# Designing a minibinder against a four-helix bundle protein

The target was a four-helix bundle protein from the Bacteroidota/Chlorobiota group, or possibly one domain of it.

Target sequence: MSSYKDLDIYQISLSLFLKTHPFTLKLPKHELYELGNQLRRSSDSVNTNIVEGYGRRSYKNDFIKFLVYSEASCLETISHLEKIKVLYPYLSQESEDLLNNYNLLGGKIHSFKEYVRSKWRC

Starting 94-residue minibinder: DEERELLRRVLEEVLDELAASPGSPARFILFYAVAVALIDRLGDDRGEAALERAARGASPEMRSFAARLVETNPELRRIADETVDKLVERAREQ

Co-folded model of the target and the binder:
């Protein structure tokens, strides 16, 4: 593996961020700087924590720490999407689709973290 | 005209976001693609120079990667166009 860009979890989190950002612009204007902003930040953090963890990959425990942060950002993102689904019925299907994809991503990050914990050699 | 001035204001905001984003590859890629879409709509040669200046904080590797994704990824271009439309709509409402 020659770069974090080759990681499935990086590619998936990038793709989901790129879909999430314009999705937040469909929210009512008052949410743009509230729930919309929170969702944009948390979805970016999923990706950014993977990149930062990879940059620290020579130190297994540091790599694991940032993968834990990425998992937490996934859960935060799911929580924001659950709120949007309930509060804004016109967005409920797209919220559900994104939420399901973040659930899948969270599982992949967890699996990769466990691989790092058990197999990663520094 | 009014529409071109609106597009210029939105481009300035996007370039500010791009300049602030080298620590986030995903944000950098998004705002790079959005800036390219805005520049294409404006047709202004000077937009490209402004894009180069705003992207200067990122590594040459990251700049090259973002440019390649814009050239080769139709989904990114579609997302960028959709994002421009929403940003312009919101700016017009201000």
């Amino acid at each position: 593996m020659s770069s974090y860009k080759d990681l499935d979890i990086y590619q998936i989190s990038l793709s989901l961020f790129l879909k999430t950002h314009p999705f937040t612009l469909k929210l009512p204007k008052h949410e743009l700087y509230e729930l919309g902003n929170q969702l944009r930040r948390s979805s970016d953090s999923v990706n950014t924590n993977i990149v930062e963890g990879y940059g620290r990959r020579s130190y297994k425990n540091d790599f694991i720490k940032f993968l834990v942060y990425s998992e937490a950002s996934c859960l935060e993102t799911i929580s924001h999407l659950e709120k949007i689904k309930v509060l804004y019925p016109y967005l409920s299907q797209e919220s559900e689709d994104l939420l399901n994809n973040y659930n899948l991503l969270g599982g992949k990050i967890h699996s990769f973290k466990e691989y790092v914990r058990s197999k990663w050699r520094c | 005209d009014e529409e071109r001035e609106l597009l210029r204001r939105v481009l300035e905001e996007v370039l500010d976001e791009l300049a602030a984003s080298p620590g986030s590859p995903a944000r950098f890629i998004l705002f790079y693609a959005v800036a390219v879409a805005l520049i294409d709509r404006l047709g202004d040669d000077r937009g490209e120079a402004a894009l180069e200046r705003a992207a200067r904080g990122a590594s040459p590797e990251m700049r090259s990667f973002a440019a390649r994704l814009v050239e080769t990824n139709p989904e990114l271009r579609r997302i960028a166009d959709e994002t421009v439309d929403k940003l312009v709509e919101r700016a017009r409402e201000q």

The site was mostly helical, with a nonpolar strip (Leu14, Phe17, Leu18, Pro22 and Leu25) accompanied by polar residues such as Lys5, His21, Lys26 and Asp44. The binder met it mainly through helices 2 and 5. All structures and outcomes here were model-based predictions, and none was tested experimentally. Each mutant was compared with the parent sequence, meaning the best binder design up to that point.

1. The T83S mutant was predicted to bind the target worse than the parent sequence. Thr83, in binder helix 5, grazed target Pro22 and Leu25, while serine, a methyl group smaller, reached only Pro22. Binder Glu82 also lost its salt bridge to target Lys26, which may have added to the cost.

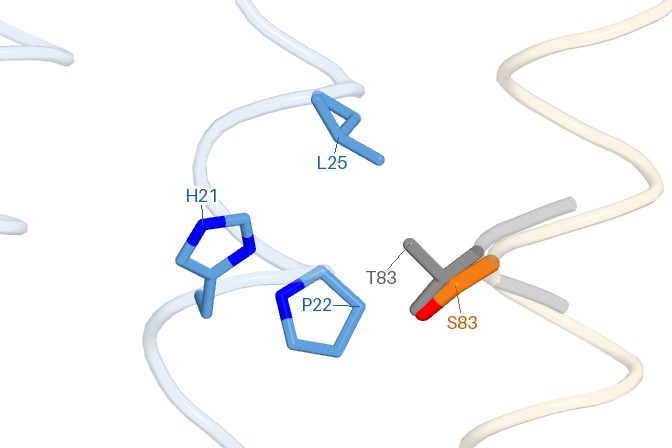
T83S is shown with the old side chain in gray, the new one in orange, and target His21, Pro22 and Leu25 in blue. Throughout, dashed lines are the polar contacts of just the one model drawn; a bond that most other predictions lack is treated as absent in the text.

2. Taken as a pair, I79V+K86R appeared to disfavor binding in the model. In helix 5, Val79 kept isoleucine's contacts with target Leu18 and Pro22. Arg86 still lay against target Leu25 but brought its positive charge close to target Lys26, a plausible source of repulsion.

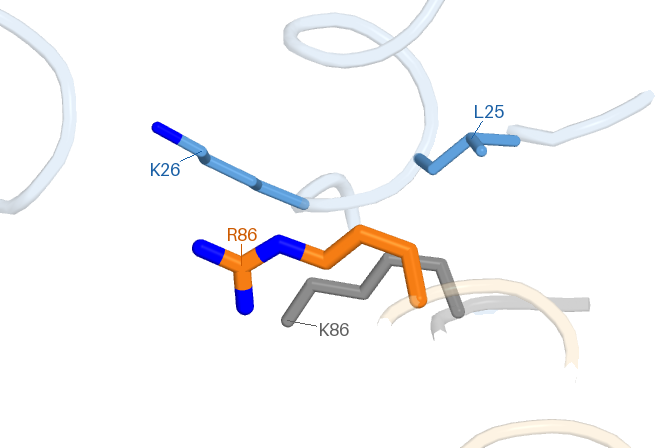
K86R is shown beside target Leu25 and Lys26.

3. As for L30A+K86L, the binder ended up with better predicted binding, and both mutations were kept. Ala30, in helix 2, gave up leucine's packing against target Phe17, Leu18 and His21, only brushing the first two. Leu86 extended lysine's contact with target Leu25 to Pro22 and Lys26, and binder Arg90 gained packing against that same leucine. An uncharged, nonpolar side chain probably suited this patch, though neither mutation was tried alone.

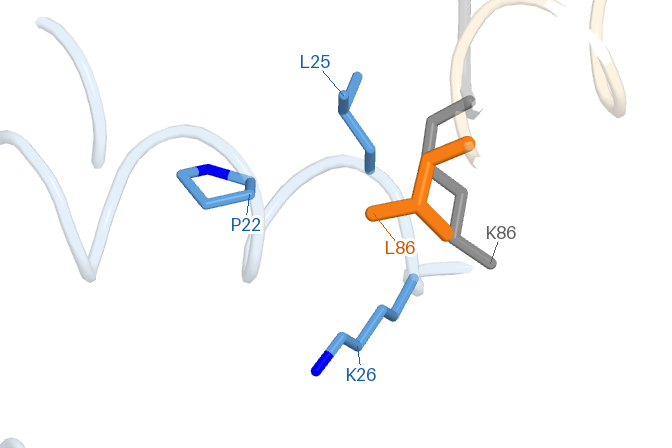
K86L is shown with target Pro22, Leu25 and Lys26.

4. The F31Y mutant was a better predicted binder than the parent sequence and replaced it. The ring, in helix 2, still rested against target His21, and the added hydroxyl formed a hydrogen bond to it. Gaining a polar contact without sacrificing packing was the likely benefit.

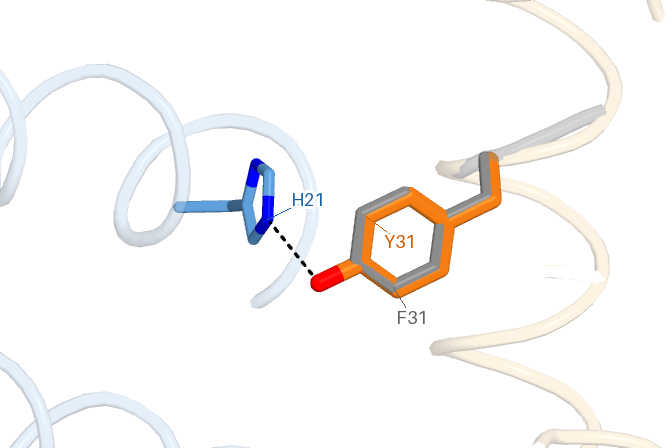
F31Y is shown next to target His21.

5. Taken on its own, E82S appeared to strongly disfavor binding in the model. Short, neutral serine could not replace the salt bridge from helix 5 to target Lys26, and binder Ile79 lost its packing against target Pro22. New contacts from binder Glu75 and Thr83, to target Lys19 and Pro22 respectively, evidently did not compensate.

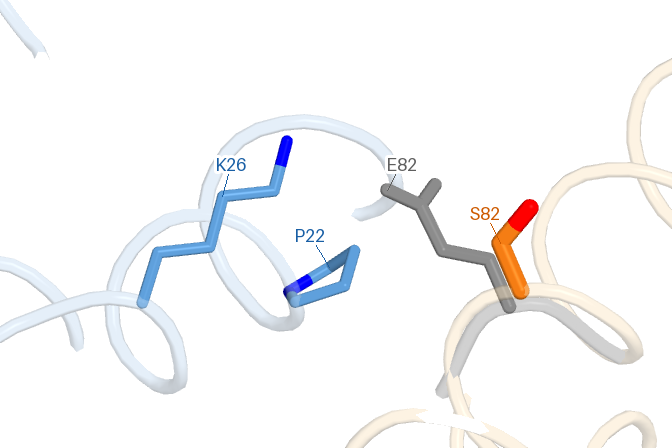
E82S is shown with target Pro22 and Lys26.

6. With E75L, predicted binding ended up far worse. Glu75, in helix 5, had only skimmed target Lys19, and the mutant could not be placed reliably on the target. Losing a negative charge near that lysine may have mattered, but so light a contact did not explain the size of the drop.

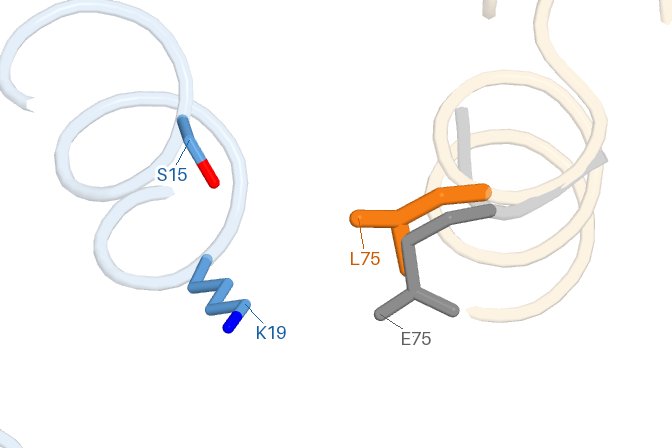
E75L is shown near target Ser15 and Lys19.

7. The A26I+I79L mutant was computed to be a far worse binder than the parent sequence, with no dependable binding arrangement. Ala26, in helix 2, had fitted against target Phe17 and Asn47, and binder Ile79 against target Leu18 and Pro22. Either added bulk at position 26 or altered branching at 79 could have spoiled the fit.

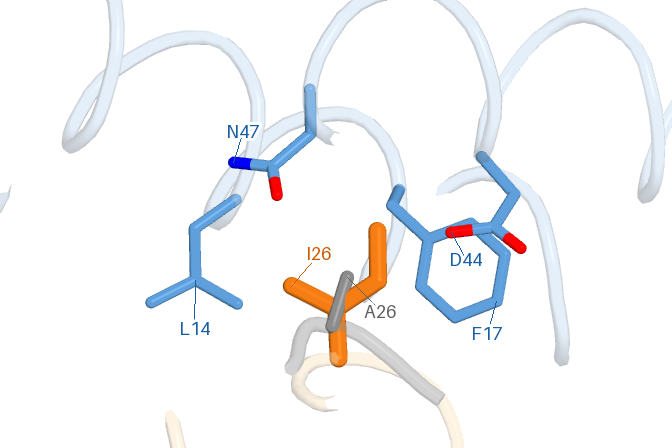
A26I is shown among target Leu14, Phe17, Asp44 and Asn47.

8. By itself, I79M appeared to weaken predicted binding greatly. Methionine kept the contact with target Leu18 but lost Pro22, which binder Glu82 now touched. A flexible, unbranched chain may have filled this space less well than isoleucine.

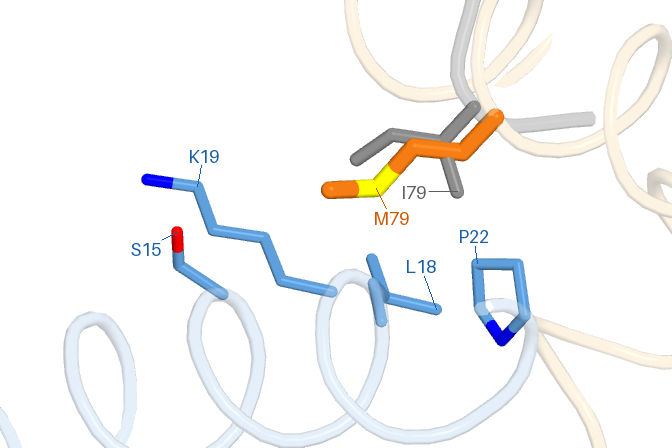
I79M is shown with target Ser15, Leu18, Lys19 and Pro22.

9. As for R27H+F65I+T83P, modelled binding ended up far worse, and no trustworthy complex emerged. Binder Arg27 had lain against target Phe17 and Asp44, and Phe65, in binder helix 4, against target Lys5. Both contacts were put at risk, and proline at the lightly touching position 83 could have distorted helix 5, since it lacks a backbone hydrogen-bond donor. These effects could not be separated.

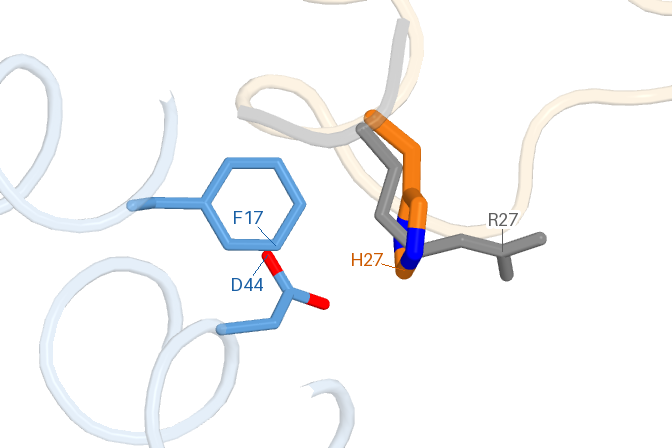
R27H is shown beside target Phe17 and Asp44.

10. The S24Q+L69M+R90Y mutant was a far worse predicted binder than the parent sequence, and its placement was uncertain. Ser24, in a binder loop, had hydrogen-bonded to target Asp44, while binder Leu69 only grazed target Leu14. Binder Arg90 had bonded to the backbone of target Leu25 and Leu27, a double grip that tyrosine's single hydroxyl would probably struggle to reproduce, although the other mutations may have shared the blame.

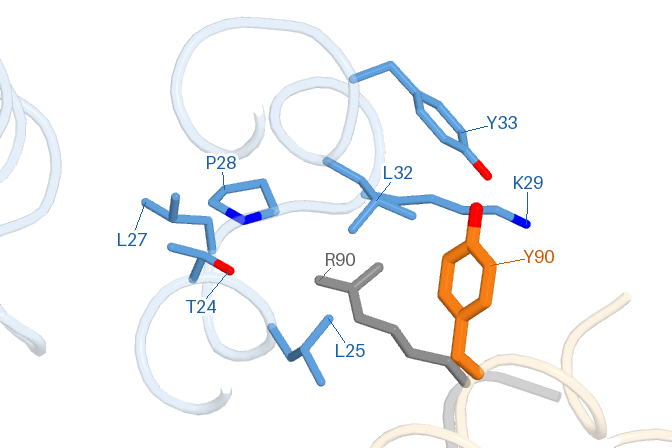
R90Y is shown with target residues including Leu25, Leu27 and Lys29.

11. Taken together, A26D+R27K+L87W appeared to strongly disfavor binding, and the model found no convincing complex. Aspartate at binder position 26 would have placed a charge against target Phe17 and near the like-charged Asp44. Tryptophan may also have been too large where binder Leu87 had met target Leu25. The part played by replacing binder Arg27 was unresolved.

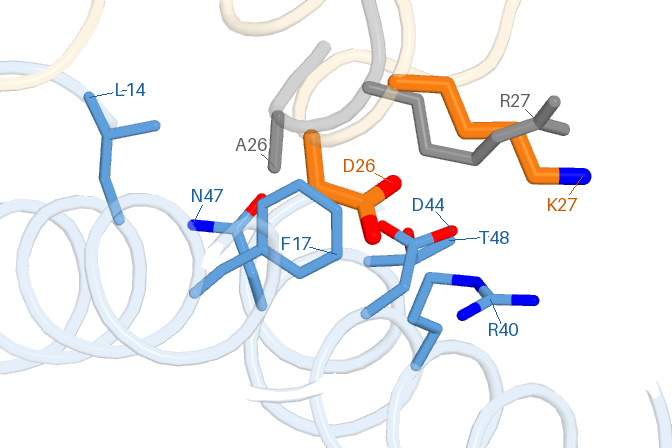
A26D+R27K is shown overlaid on the parent's pose, with target residues including Phe17, Arg40, Asp44 and Asn47.

12. With A26M+R90W, the binder ended up with far worse predicted binding and no well-defined position. Methionine may have crowded target Phe17 and Asn47, where alanine had fitted. Tryptophan also lacked arginine's multiple donors for the backbone of target Leu25 and Leu27, so either mutation could have been responsible.

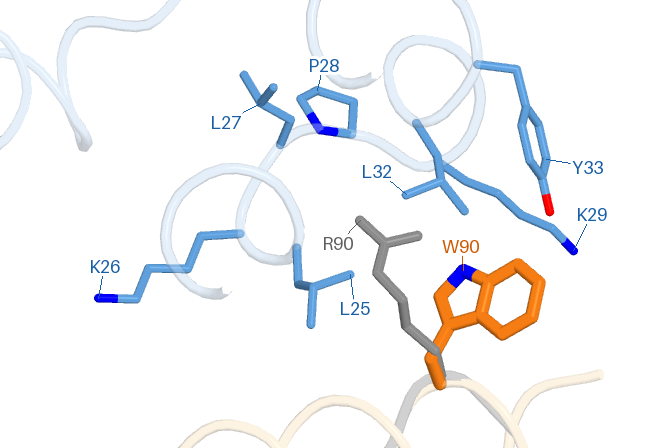
R90W is shown overlaid on the parent's pose, with target residues including Leu25, Leu27 and Pro28.

13. The T83S mutant, now made from a parent sequence carrying Ala30, Tyr31 and Leu86, was predicted to be a far worse binder. Threonine had lightly touched target His21, Pro22 and Leu25, and serine retained the last two. This small difference did not account for so large a loss.

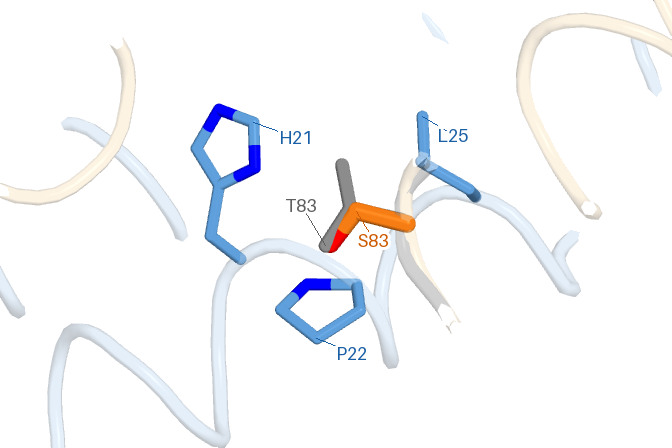
T83S is shown with target His21, Pro22 and Leu25.

14. As a set, A26P+A30Y+F65H appeared to favor binding in the model, and all three were carried forward. Binder Pro26 added target Asp44 to alanine's contacts with Phe17 and Asn47; proline is compact and often tolerated near the start of a helix. Binder Tyr30 spread across target Phe17, Leu18, His21 and Pro22, a surface alanine had scarcely reached. Binder His65 kept the packing against target Lys5 and added a hydrogen bond to target Tyr10. Any of these gains could have helped.

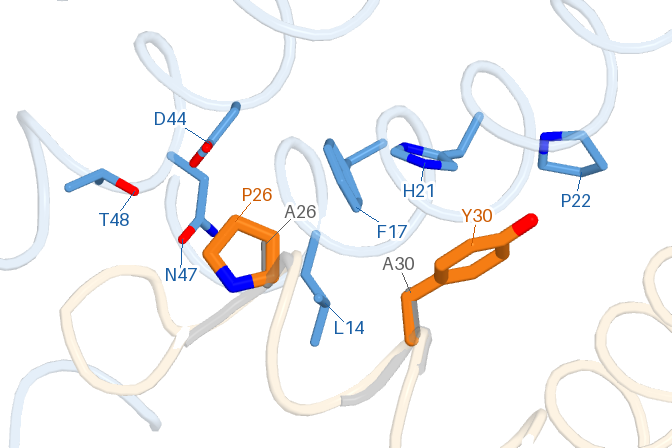
A26P+A30Y is shown with target residues including Phe17, His21, Pro22, Asp44 and Asn47.

15. As for R27I+E93D, predicted binding ended up far worse. Binder Ile27 still touched target Phe17 and Asp44 but offered the aspartate no positive charge, and binder Pro26 traded target Asp44 for Thr48. In helix 5, shortening Glu93 to aspartate broke a salt bridge to target Lys29. Either electrostatic loss might have contributed.

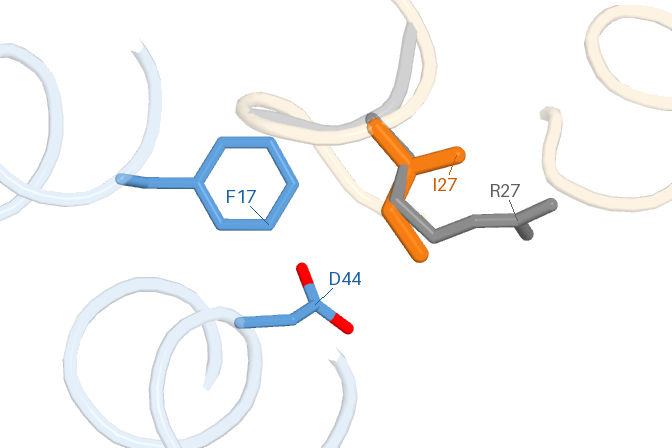
R27I is shown beside target Phe17 and Asp44.

16. The R27K+E93L mutant was predicted to be about as good a binder as the parent sequence, which was retained. Binder Lys27 preserved both the positive charge and the contacts with target Phe17 and Asp44, while binder Leu93 gave up the salt bridge to target Lys29. This suggested that the bridge was dispensable and that the previous mutant had suffered mainly at position 27.

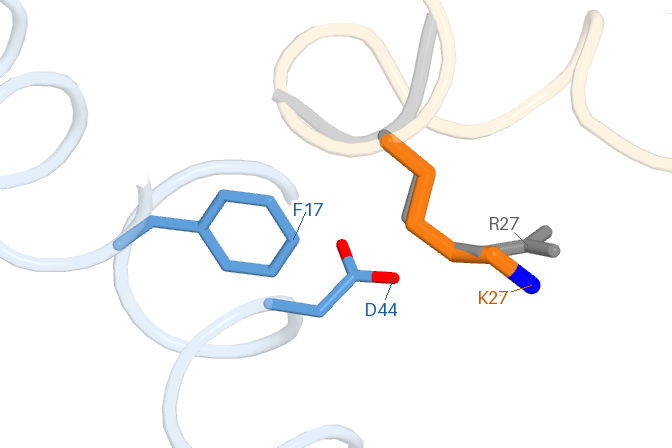
R27K is shown with target Phe17 and Asp44.

17. In combination, H65Y+T83I appeared to strongly disfavor modelled binding, leaving no reliable complex to inspect. The longer tyrosine may not have reproduced histidine's fit against target Lys5 and Tyr10. Isoleucine also added bulk where threonine had just grazed target Pro22 and Leu25, so the cause remained open.

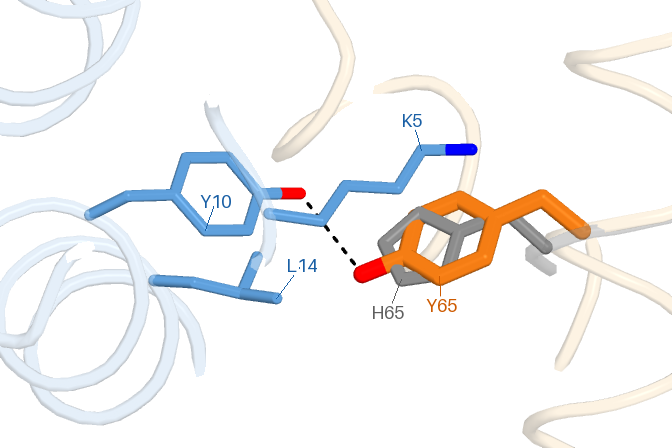
H65Y is shown near target Lys5, Tyr10 and Leu14.

18. With T83S, this time in the parent sequence carrying Pro26, Tyr30 and His65, predicted binding ended up better, and the mutation was kept. Serine and threonine both touched target Pro22 and Leu25 only lightly, so the contacts offered no explanation. Perhaps binder Tyr30, which also reached target Pro22, now favored a smaller neighbor. A mutation that had failed twice thus helped in different surroundings.

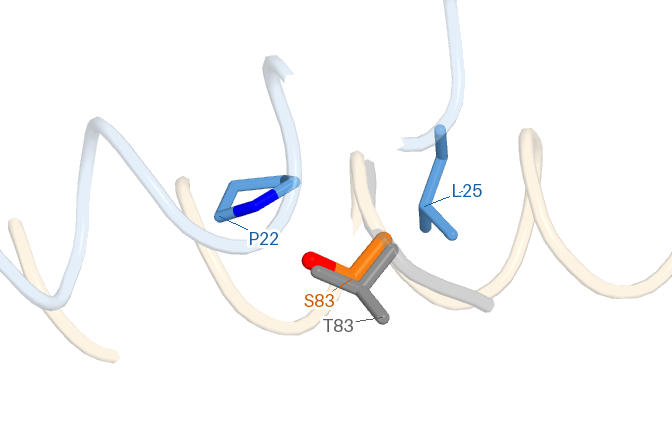
T83S is shown beside target Pro22 and Leu25.

19. The S83N+R90L mutant was computed to be a far worse binder than the parent sequence. Binder Leu90 still lay against target Leu25, but its side chain could not hydrogen-bond to the target backbone. Binder Asn83 settled against target Pro22, which binder Tyr30 lost, and binder Glu61 lost its packing against target Lys5. The missing hydrogen bonds and crowding near the proline were both plausible causes.

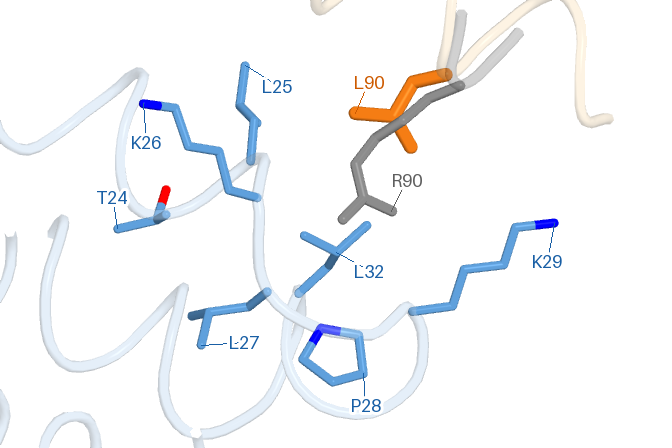
R90L is shown with target residues including Leu25, Lys26 and Leu27.

The best design was mutant 18, which differed from the start by A26P+L30Y+F31Y+F65H+T83S+K86L and was predicted to bind far better.

Final sequence: DEERELLRRVLEEVLDELAASPGSPPRFIYYYAVAVALIDRLGDDRGEAALERAARGASPEMRSHAARLVETNPELRRIADESVDLLVERAREQ

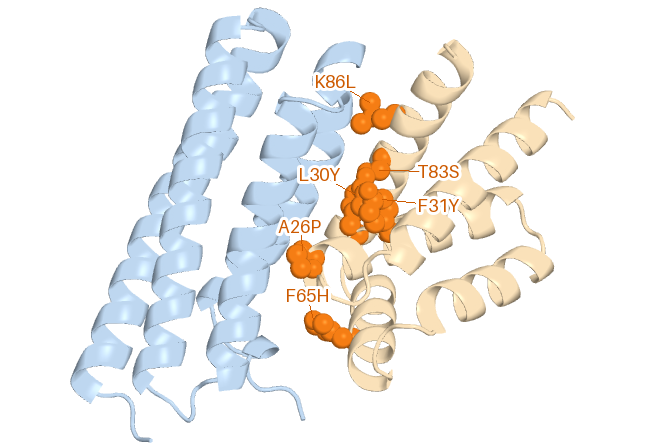
The final complex is shown with the target in pale blue, the binder in pale orange, and side chains that differ from the start as orange spheres.

The predictions favored a binder that covered the target's nonpolar strip and satisfied the polar groups around it. In helix 2, this meant compact Pro26, a positive side chain at 27 beside target Asp44, Tyr30 over target Leu18, His21 and Pro22, and Tyr31 hydrogen-bonded to that histidine. In helix 4, His65 supplied a hydrogen bond to target Tyr10. In helix 5, they favored Ile79 against target Leu18, Leu86 and Leu87 against target Leu25, Glu82 paired with target Lys26, and Arg90 holding the target backbone. Single mutations supported the choices at binder positions 31, 79 and 82, while the others rested on combined changes.

The predictions argued against placing leucine at binder position 75 and, less directly, against bulky or acidic residues at 26, positive charge at 86 and replacing Arg90. Position 83 did best with a small hydroxyl-bearing side chain, and the choice between threonine and serine depended on the rest of the binder.